# Mutating a nanobody against a beta-lactamase hydrolase-like protein

An arginine, set in a loop directly after a cysteine, marks the binding site on this target, the phosphatase-like domain of a beta-lactamase hydrolase-like protein. A second arginine lies in the adjoining helix, and glycine-containing loops flank the pair. The binder was a 113-residue nanobody, numbered sequentially rather than by an antibody scheme. All structures and effects on binding described here were computed, not measured.

Target sequence: MDIRKIDDSISVAPQIAIEDVAEIARLGFRTLVANRPDQEESGQPAMADIEAAAKEQGLDWVYMPVESGNITDQDVERFAPMIRDAEKPVLAFCRSGTRCTVLWALSSARDHQPEEILSRARNAGYDITGLIPRLMQQAGKR

Starting nanobody: EVQLVESGGGVVQPGGSLRLSCVASRIPVSKNMMAWYRQTPGNQRDWLATILSKNSISYADSVKGRFTVSRDNAKNTVYLQMNSLRPEDTALYYCRDYDTQYWGQGTLVTVSS

The predicted pose of the binder on its target:
């Protein structure tokens, strides 16, 4: 299990196994978010099984899938209040953690400078330099 | 395993053009966030362009207006069309899939007279 800390409120990870959920709870996470569609790849753990494991451990569960090449403004607008209101700390996962990081970065664009966003992502192992134009666009929205 | 193979690099005069190809296996370029980067010796890889969504492509300021990204979904290939090339464009050019974090092996572009 490969947990990558963005900040004190949120960490991201690649696809987790069902068996990882107990350790996620033991590490102190309160909310588990899936940003990957169910059945996207052969051999992928079923999201229903991960959900059941999360609820058994007392974690809040959020299923909010996105496609890597189709993360929309509506996705960002749904992600922002979900993270704001969630019990913290949050662990979000997708295939590699990248979709989760992109969603976090875009939802943070009004509250943080692009340089800080890129730095936190890079420290977690994600180079999202290619998002700079969209981060600027998102920061300009009211 | 995912594999990205770049090709189309070579030697070109300033002001010339090249088209780079990135052929992917075991990922669909049509559904993934794909990007181009380049690297000069002793430096980190510099971002050039990203396909962010179906109709959204972003470019670094240094290449905007000169470089164009496209893809051919039937061939599972991403292209980088490079026009008005300059000596400072000399680099090893890489394709990247953000979803898997995989890099290609790179293709060398040399711009010199």
């Amino acid at each position: 299990m490969d947990i990558r800390k963005i900040d004190d409120s949120i960490s991201v990870a690649p696809q987790i196994a069902i068996e990882d959920v107990a350790e996620i709870a033991r590490l102190g996470f309160r909310t588990l978010v899936a940003n990957r569609p169910d059945q996207e790849e052969s051999g992928q753990p079923a999201m229903a099984d991960i959900e059941a494991a999360a609820k058994e451990q007392g974690l809040d569960w959020v299923y909010m899938p996105v496609e890597s090449g189709n993360i929309t403004d509506q996705d960002v607008e749904r992600f922002a209040p979900m993270i704001r209101d969630a019990e913290k700390p949050v662990l979000a996962f997708c295939r590699s953690g990248t979709r989760c990081t992109v969603l976090w970065a875009l939802s943070s664009a009004r509250d943080h400078q692009p340089e800080e966003i890129l730095s936190r992502a890079r420290n977690a192992g994600y180079d999202i330099t290619g998002l700079i134009p969209r981060l600027m666009q998102q920061a300009g929205k009211r | 395993e995912v594999q990205l193979v770049e090709s189309g690099g070579g030697v070109v005069q300033p002001g010339g053009s090249l088209r780079l190809s990135c052929v992917a296996s075991r990922i669909p370029v049509s559904k993934n966030m794909m990007a181009w980067y380049r690297q000069t010796p002793g430096n980190q890889r510099d971002w050039l362009a990203t396909i962010l969504s179906k109709n959204s492509i972003s470019y670094a300021d240094s290449v905007k207006g000169r470089f164009t990204v496209s893809r051919d979904n039937a061939k599972n290939t991403v292209y980088l069309q490079m026009n008005s090339l300059r000596p400072e464009d000399t680099a090893l050019y890489y394709c990247r899939d953000y979803d898997t974090q995989y890099w290609g092996q790179g293709t060398l572009v040399t711009v010199s007279s």

In the starting model, the nanobody's CDR3 lay against target R95, R99 and Y126, CDR1 met S68 and G69, and CDR2 and the framework covered the stretch from D127 to R134. Each mutant was made from the working design, the best up to that point, and compared with it.

## N32→E

N32→E in CDR1 probably made no difference to binding, and the working design was unchanged. Like the asparagine, the glutamate only grazed target S68 and G69, so its charge had no evident partner. Binder D99 gained packing against target R99, while binder Y37 lost its hydrogen bond to target D127.

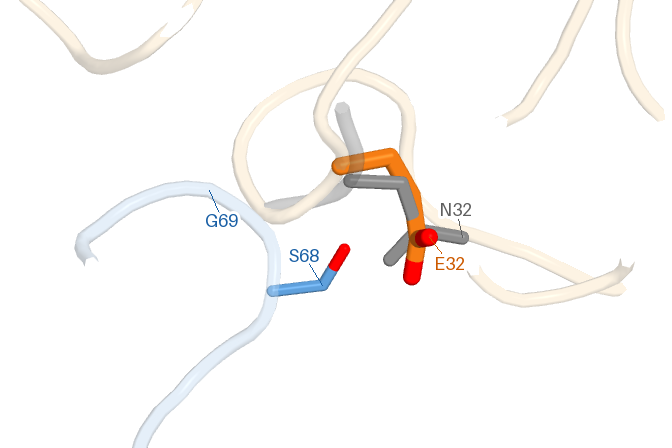
N32→E beside target S68 and G69, with the old side chain in gray, the new one in orange and target residues in blue. Each close-up shows one of several predicted models, with close polar atoms joined by dashes; the discussion ignores those that don't recur across predictions.

## N32→T

All told, the N32→T mutant was predicted to bind more weakly and was set aside. Threonine also made only glancing contact with target S68 and G69. Some contacts formed elsewhere, but binder Y37, W47 and Y98 each lost one, suggesting an indirect effect of the branched side chain on how the nanobody sat.

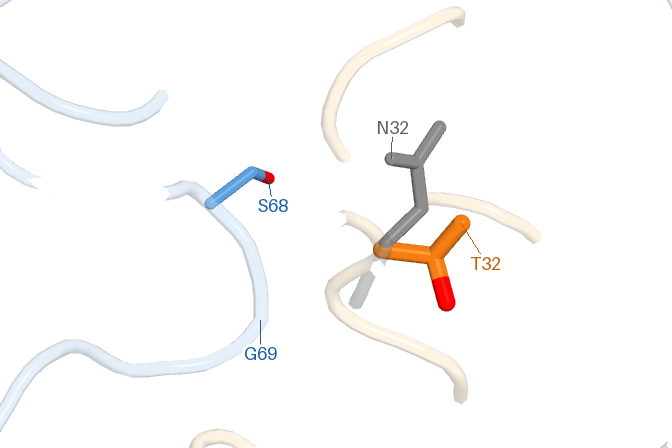
N32→T with target S68 and G69.

## Q101→R

Q101→R in CDR3 gave a far looser predicted binder than the working design and was discarded. The glutamine had rested against target Y126, whereas the mutant could not be placed reliably. A long, positive side chain may be hard to accommodate on a surface already bearing arginines.

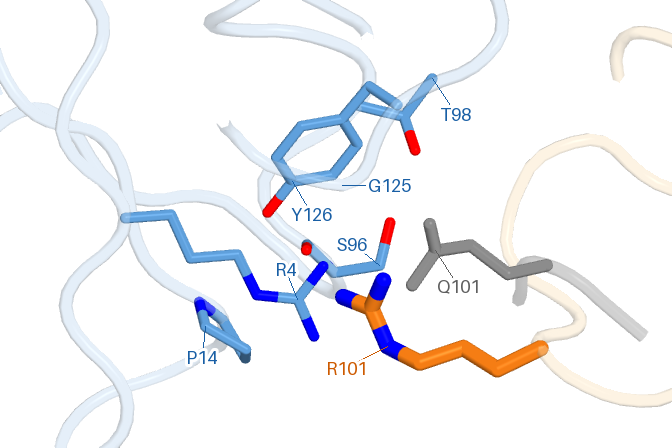
Q101→R laid onto the earlier pose, with target R4, S96, T98 and Y126.

## Y98→L

With Y98→L in CDR3, the modelled interaction was reinforced, and this mutant became the working design. Leucine kept the backbone hydrogen bond to target T98 but gave up the tyrosine's packing there. Binder S58 and Q101 gained hydrogen bonds to the backbone of target G130 and G125, respectively, although binder D99 lost its salt bridge with target R95. Removing the ring plausibly let the neighbouring surfaces settle together.

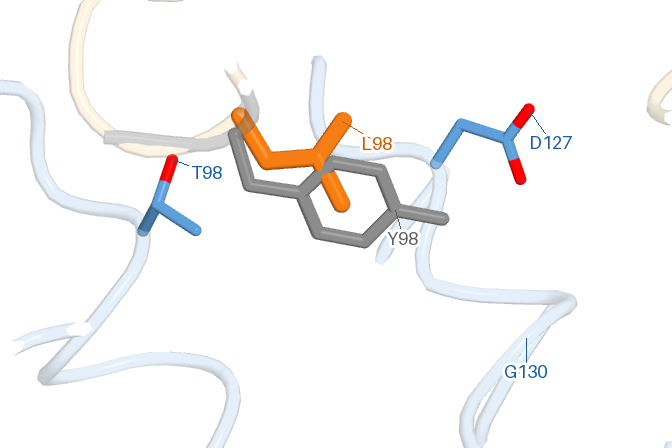
Y98→L with target T98, D127 and G130.

## L52→N

The affinity of the L52→N mutant was estimated to be far below that of the working design, so the leucine stayed. This CDR2 residue had been resting on target L131, a hydrophobic contact that a polar amide would replace poorly. No trustworthy arrangement emerged for the mutant, leaving the cause uncertain.

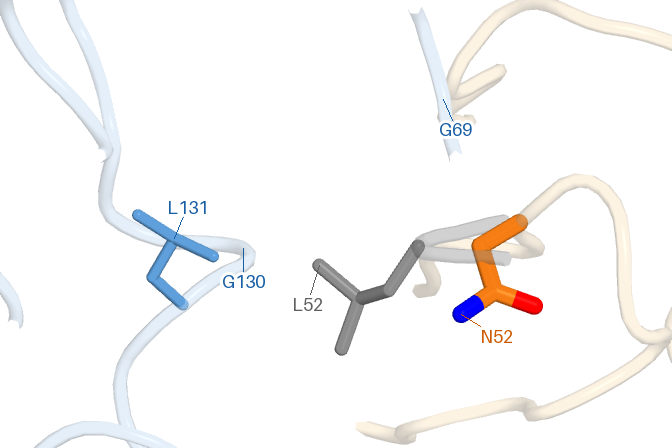
L52→N with target G69, G130 and L131.

## K31→S

K31→S in CDR1 probably impaired binding and was not kept. Both residues formed the same main-chain hydrogen bond with target G69. Binder M33 even gained contact with target V102, and binder D99 recovered its salt bridge with target R95, so the contacts did not explain the decline.

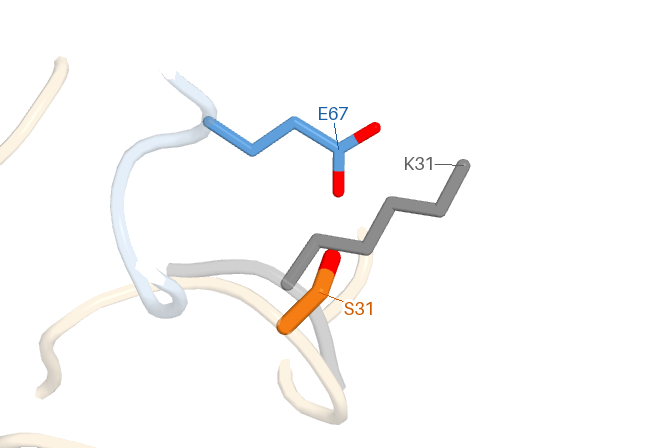
K31→S with target E67.

## S53→E

Overall, the S53→E mutant was expected to bind far more weakly and was dropped. The serine, in CDR2, had only brushed target G69, whereas glutamate lay against target N70 and formed a salt bridge with R134. The cost of confining a longer, charged side chain here may have outweighed that pairing.

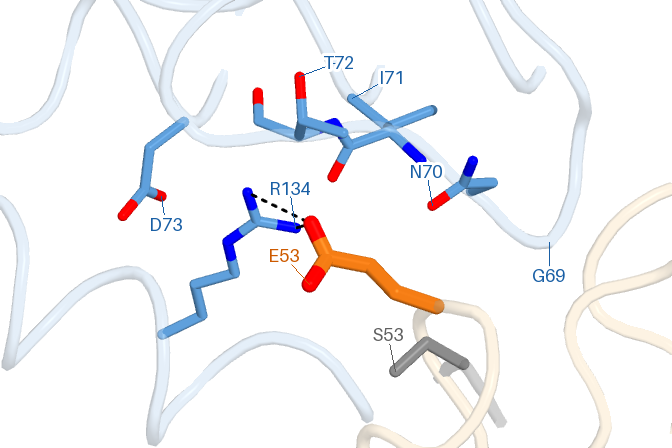
S53→E with target G69, N70, I71 and R134.

## S53→N

S53→N yielded a binder predicted to be about as tight as the working design, which remained in place. Asparagine skimmed target G69 as serine had, and binder Y37 lost its packing against target D127. A compact, neutral residue therefore seemed tolerable where glutamate had not been.

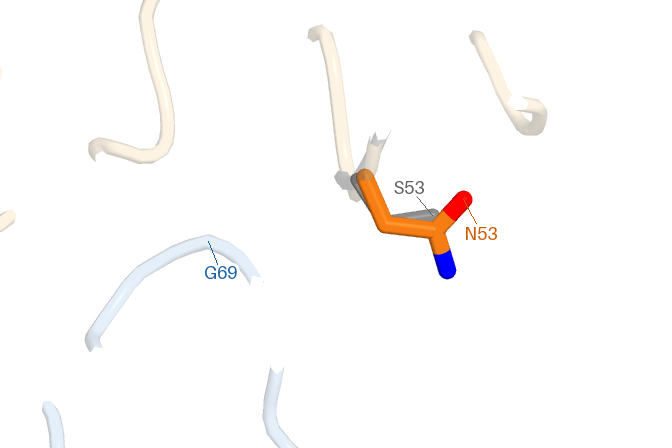
S53→N with target G69.

## N32→E alongside L98

When N32→E was made in the design carrying L98, the computed interaction was strengthened, and the mutation was carried forward. The glutamate still lay lightly against target S68 and G69 but now also approached R95, perhaps gaining some electrostatic attraction. Binder M33 and D99 added packing against target V102 and R99, respectively. A previously neutral mutation had thus become useful after a change in another loop.

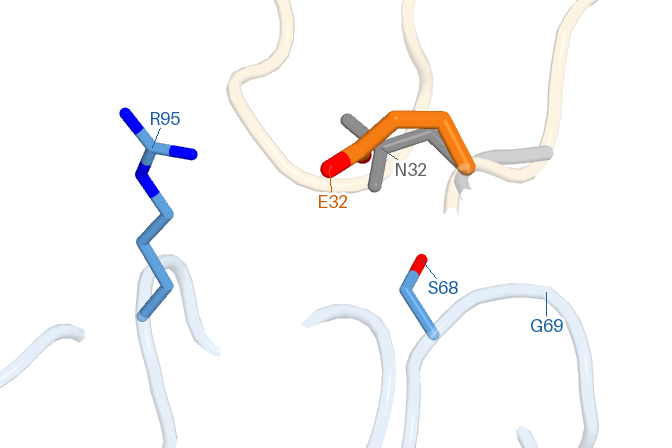
N32→E with target S68, G69 and R95.

## D99→N

The estimated affinity of the D99→N mutant was far lower than that of the working design, and it was rejected. This CDR3 aspartate had nestled against target S68, R95 and R99, forming a salt bridge with R99 and a backbone hydrogen bond to S96. The mutant had no dependable placement. Since asparagine is similar in size but neutral, the negative charge appeared important, despite the proximity of target E40.

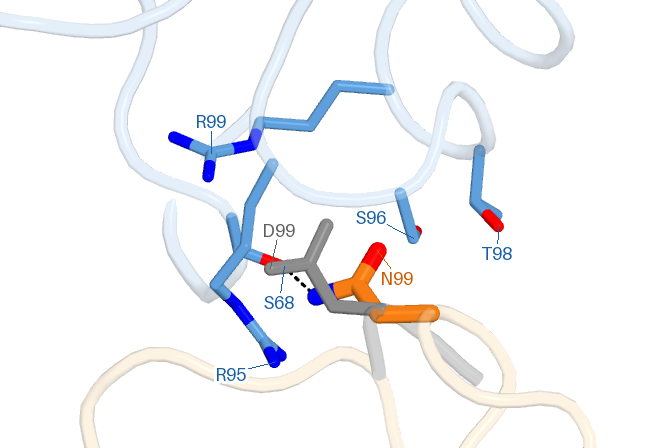
D99→N with target S68, R95, S96 and R99.

## L98→F

L98→F probably impaired binding severely, and leucine was retained. Phenylalanine preserved the backbone hydrogen bond to target T98 and added contact with G130. Other contacts formed too, but binder Y37, S58 and Q101 lost their hydrogen bonds to target D127, G130 and G125, respectively. Together with the tyrosine result, this suggested that an aromatic ring here hindered the fit of its neighbours.

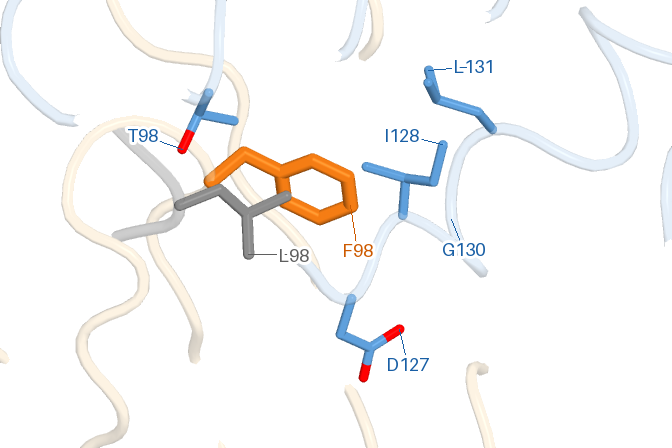
L98→F with target T98, D127, G130 and L131.

## K31→L

On balance, the K31→L mutant was modelled as binding more weakly and was not adopted. The main-chain hydrogen bond with target G69 again survived, and the contacts offered no explanation. Both serine and leucine removed a positive charge, so a longer-range attraction, perhaps to target E67, was one possibility.

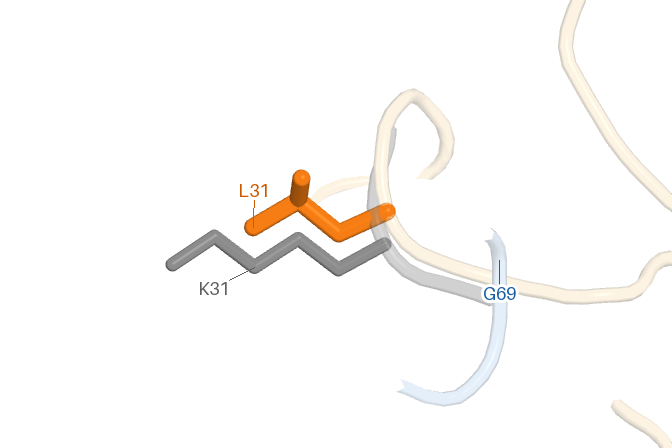
K31→L with target G69.

## D99→Y

D99→Y produced a much looser predicted binder, and the aspartate stayed. As with asparagine, the complex could not be modelled with confidence. Tyrosine removed the charge that had paired with target R99 and presumably also crowded the space between target S68 and R95.

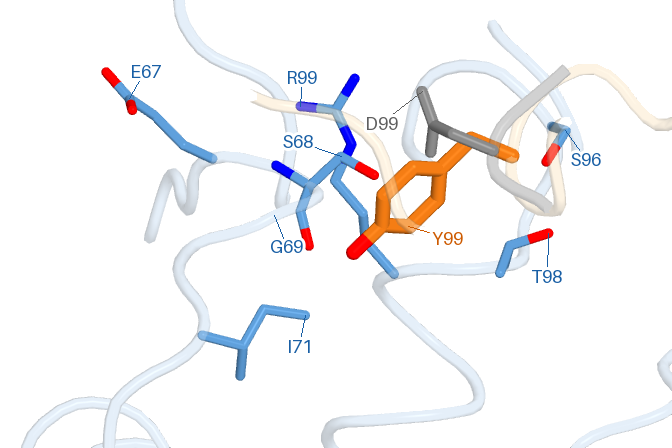
D99→Y laid onto the earlier pose, with target S68, G69, S96 and R99.

## L52→N alongside E32 and L98

With E32 now present, L52→N reinforced the predicted interaction and entered the working design. In place of the leucine's contact with target L131, asparagine formed a hydrogen bond to target N70. Binder K31 gained a backbone hydrogen bond to target S68, binder M33 moved from target V102 to G69, and binder Y37 switched its hydrogen bond from target D127 to T129. Binder S58 lost its bond to target G130.

Only N32→E distinguished this mutant from the earlier L52→N mutant, suggesting that the glutamate supported a shifted arrangement in which the amide found a partner.

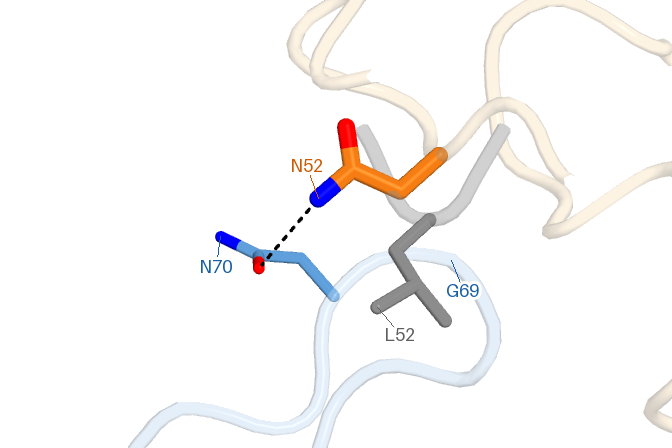
L52→N with target G69 and N70, the old binder laid onto the new pose.

## Q101→H

The affinity of the Q101→H mutant was estimated to be lower than that of the working design, which was kept. Histidine still lay against target Y126 but bonded to the backbone of target S96 instead of D127, and binder D99 lost its backbone hydrogen bond to target T98. Glutamine's neutral, flexible amide seemed to suit this position better than either a ring or an arginine.

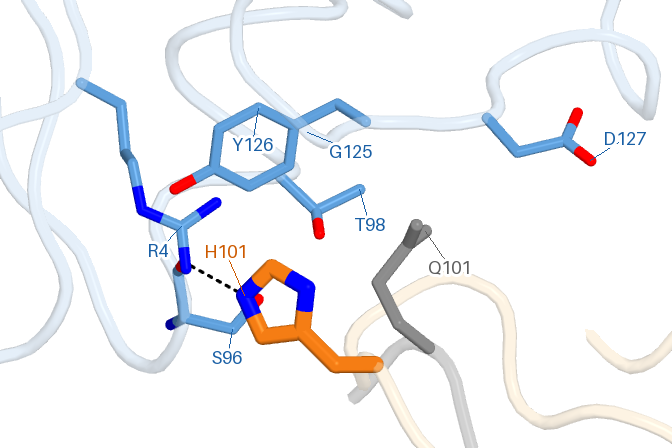
Q101→H with target S96, T98, Y126 and D127.

## N52→R

N52→R probably weakened binding greatly and was discarded. Arginine lost the hydrogen bond to target N70 and brought its positive charge close to target R134, a likely source of repulsion. Binder L98 regained a backbone hydrogen bond to target T98, but binder M33, K54 and L98 lost their packing against target G69, N70 and G130, respectively.

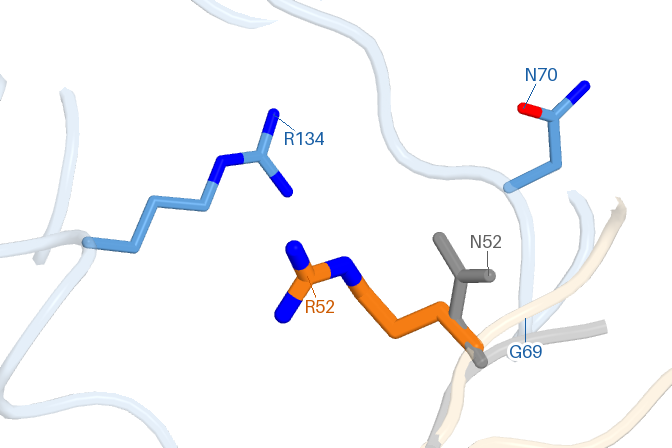
N52→R with target G69, N70 and R134.

## The resulting design

The best design combined Y98→L, N32→E and L52→N. It was predicted to bind far better than the starting nanobody, and its interface was modelled with confidence.

Final nanobody: EVQLVESGGGVVQPGGSLRLSCVASRIPVSKEMMAWYRQTPGNQRDWLATINSKNSISYADSVKGRFTVSRDNAKNTVYLQMNSLRPEDTALYYCRDLDTQYWGQGTLVTVSS

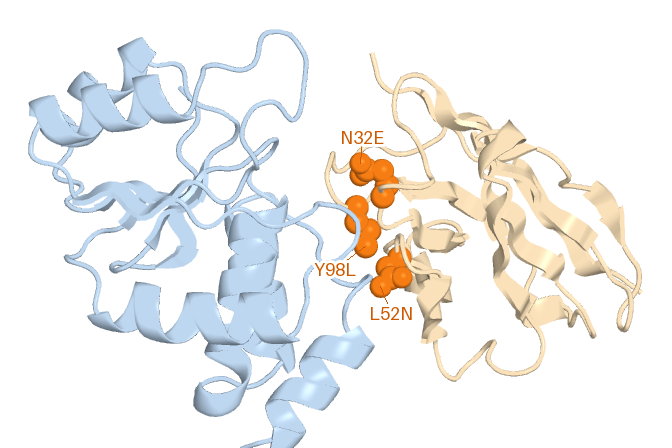
The final complex, with the target in pale blue, the nanobody in pale orange and the side chains that differ from the start as orange spheres.

## What the target wants from a binder

The predictions favored acidic residues facing the target's arginine pair. In the final model, binder D99 formed salt bridges with target R95 and R99, while binder E32 paired with R95 and hydrogen-bonded to S68. Nearby, the preferred binder residues were an aliphatic leucine at 98, against target G130, and a glutamine at 101, against target Y126 and the backbone of D127.

Along the target's S68–N70 loop, the models favored lysine at binder position 31, a compact neutral residue at 53 and, once E32 was present, asparagine at 52. Binder M33, Y37, W47 and R96 also contributed, with W47 covering target T129, G130 and P133 and R96 pairing with target D127, but their preferences went untested.

The predictions disfavored removing the binder's charge at 99 or 31, and placing an aromatic ring at 98, arginine at 52 or 101, histidine at 101, threonine at 32 or glutamate at 53. Added contacts alone were a poor guide, and the value of a mutation could depend on those already in place.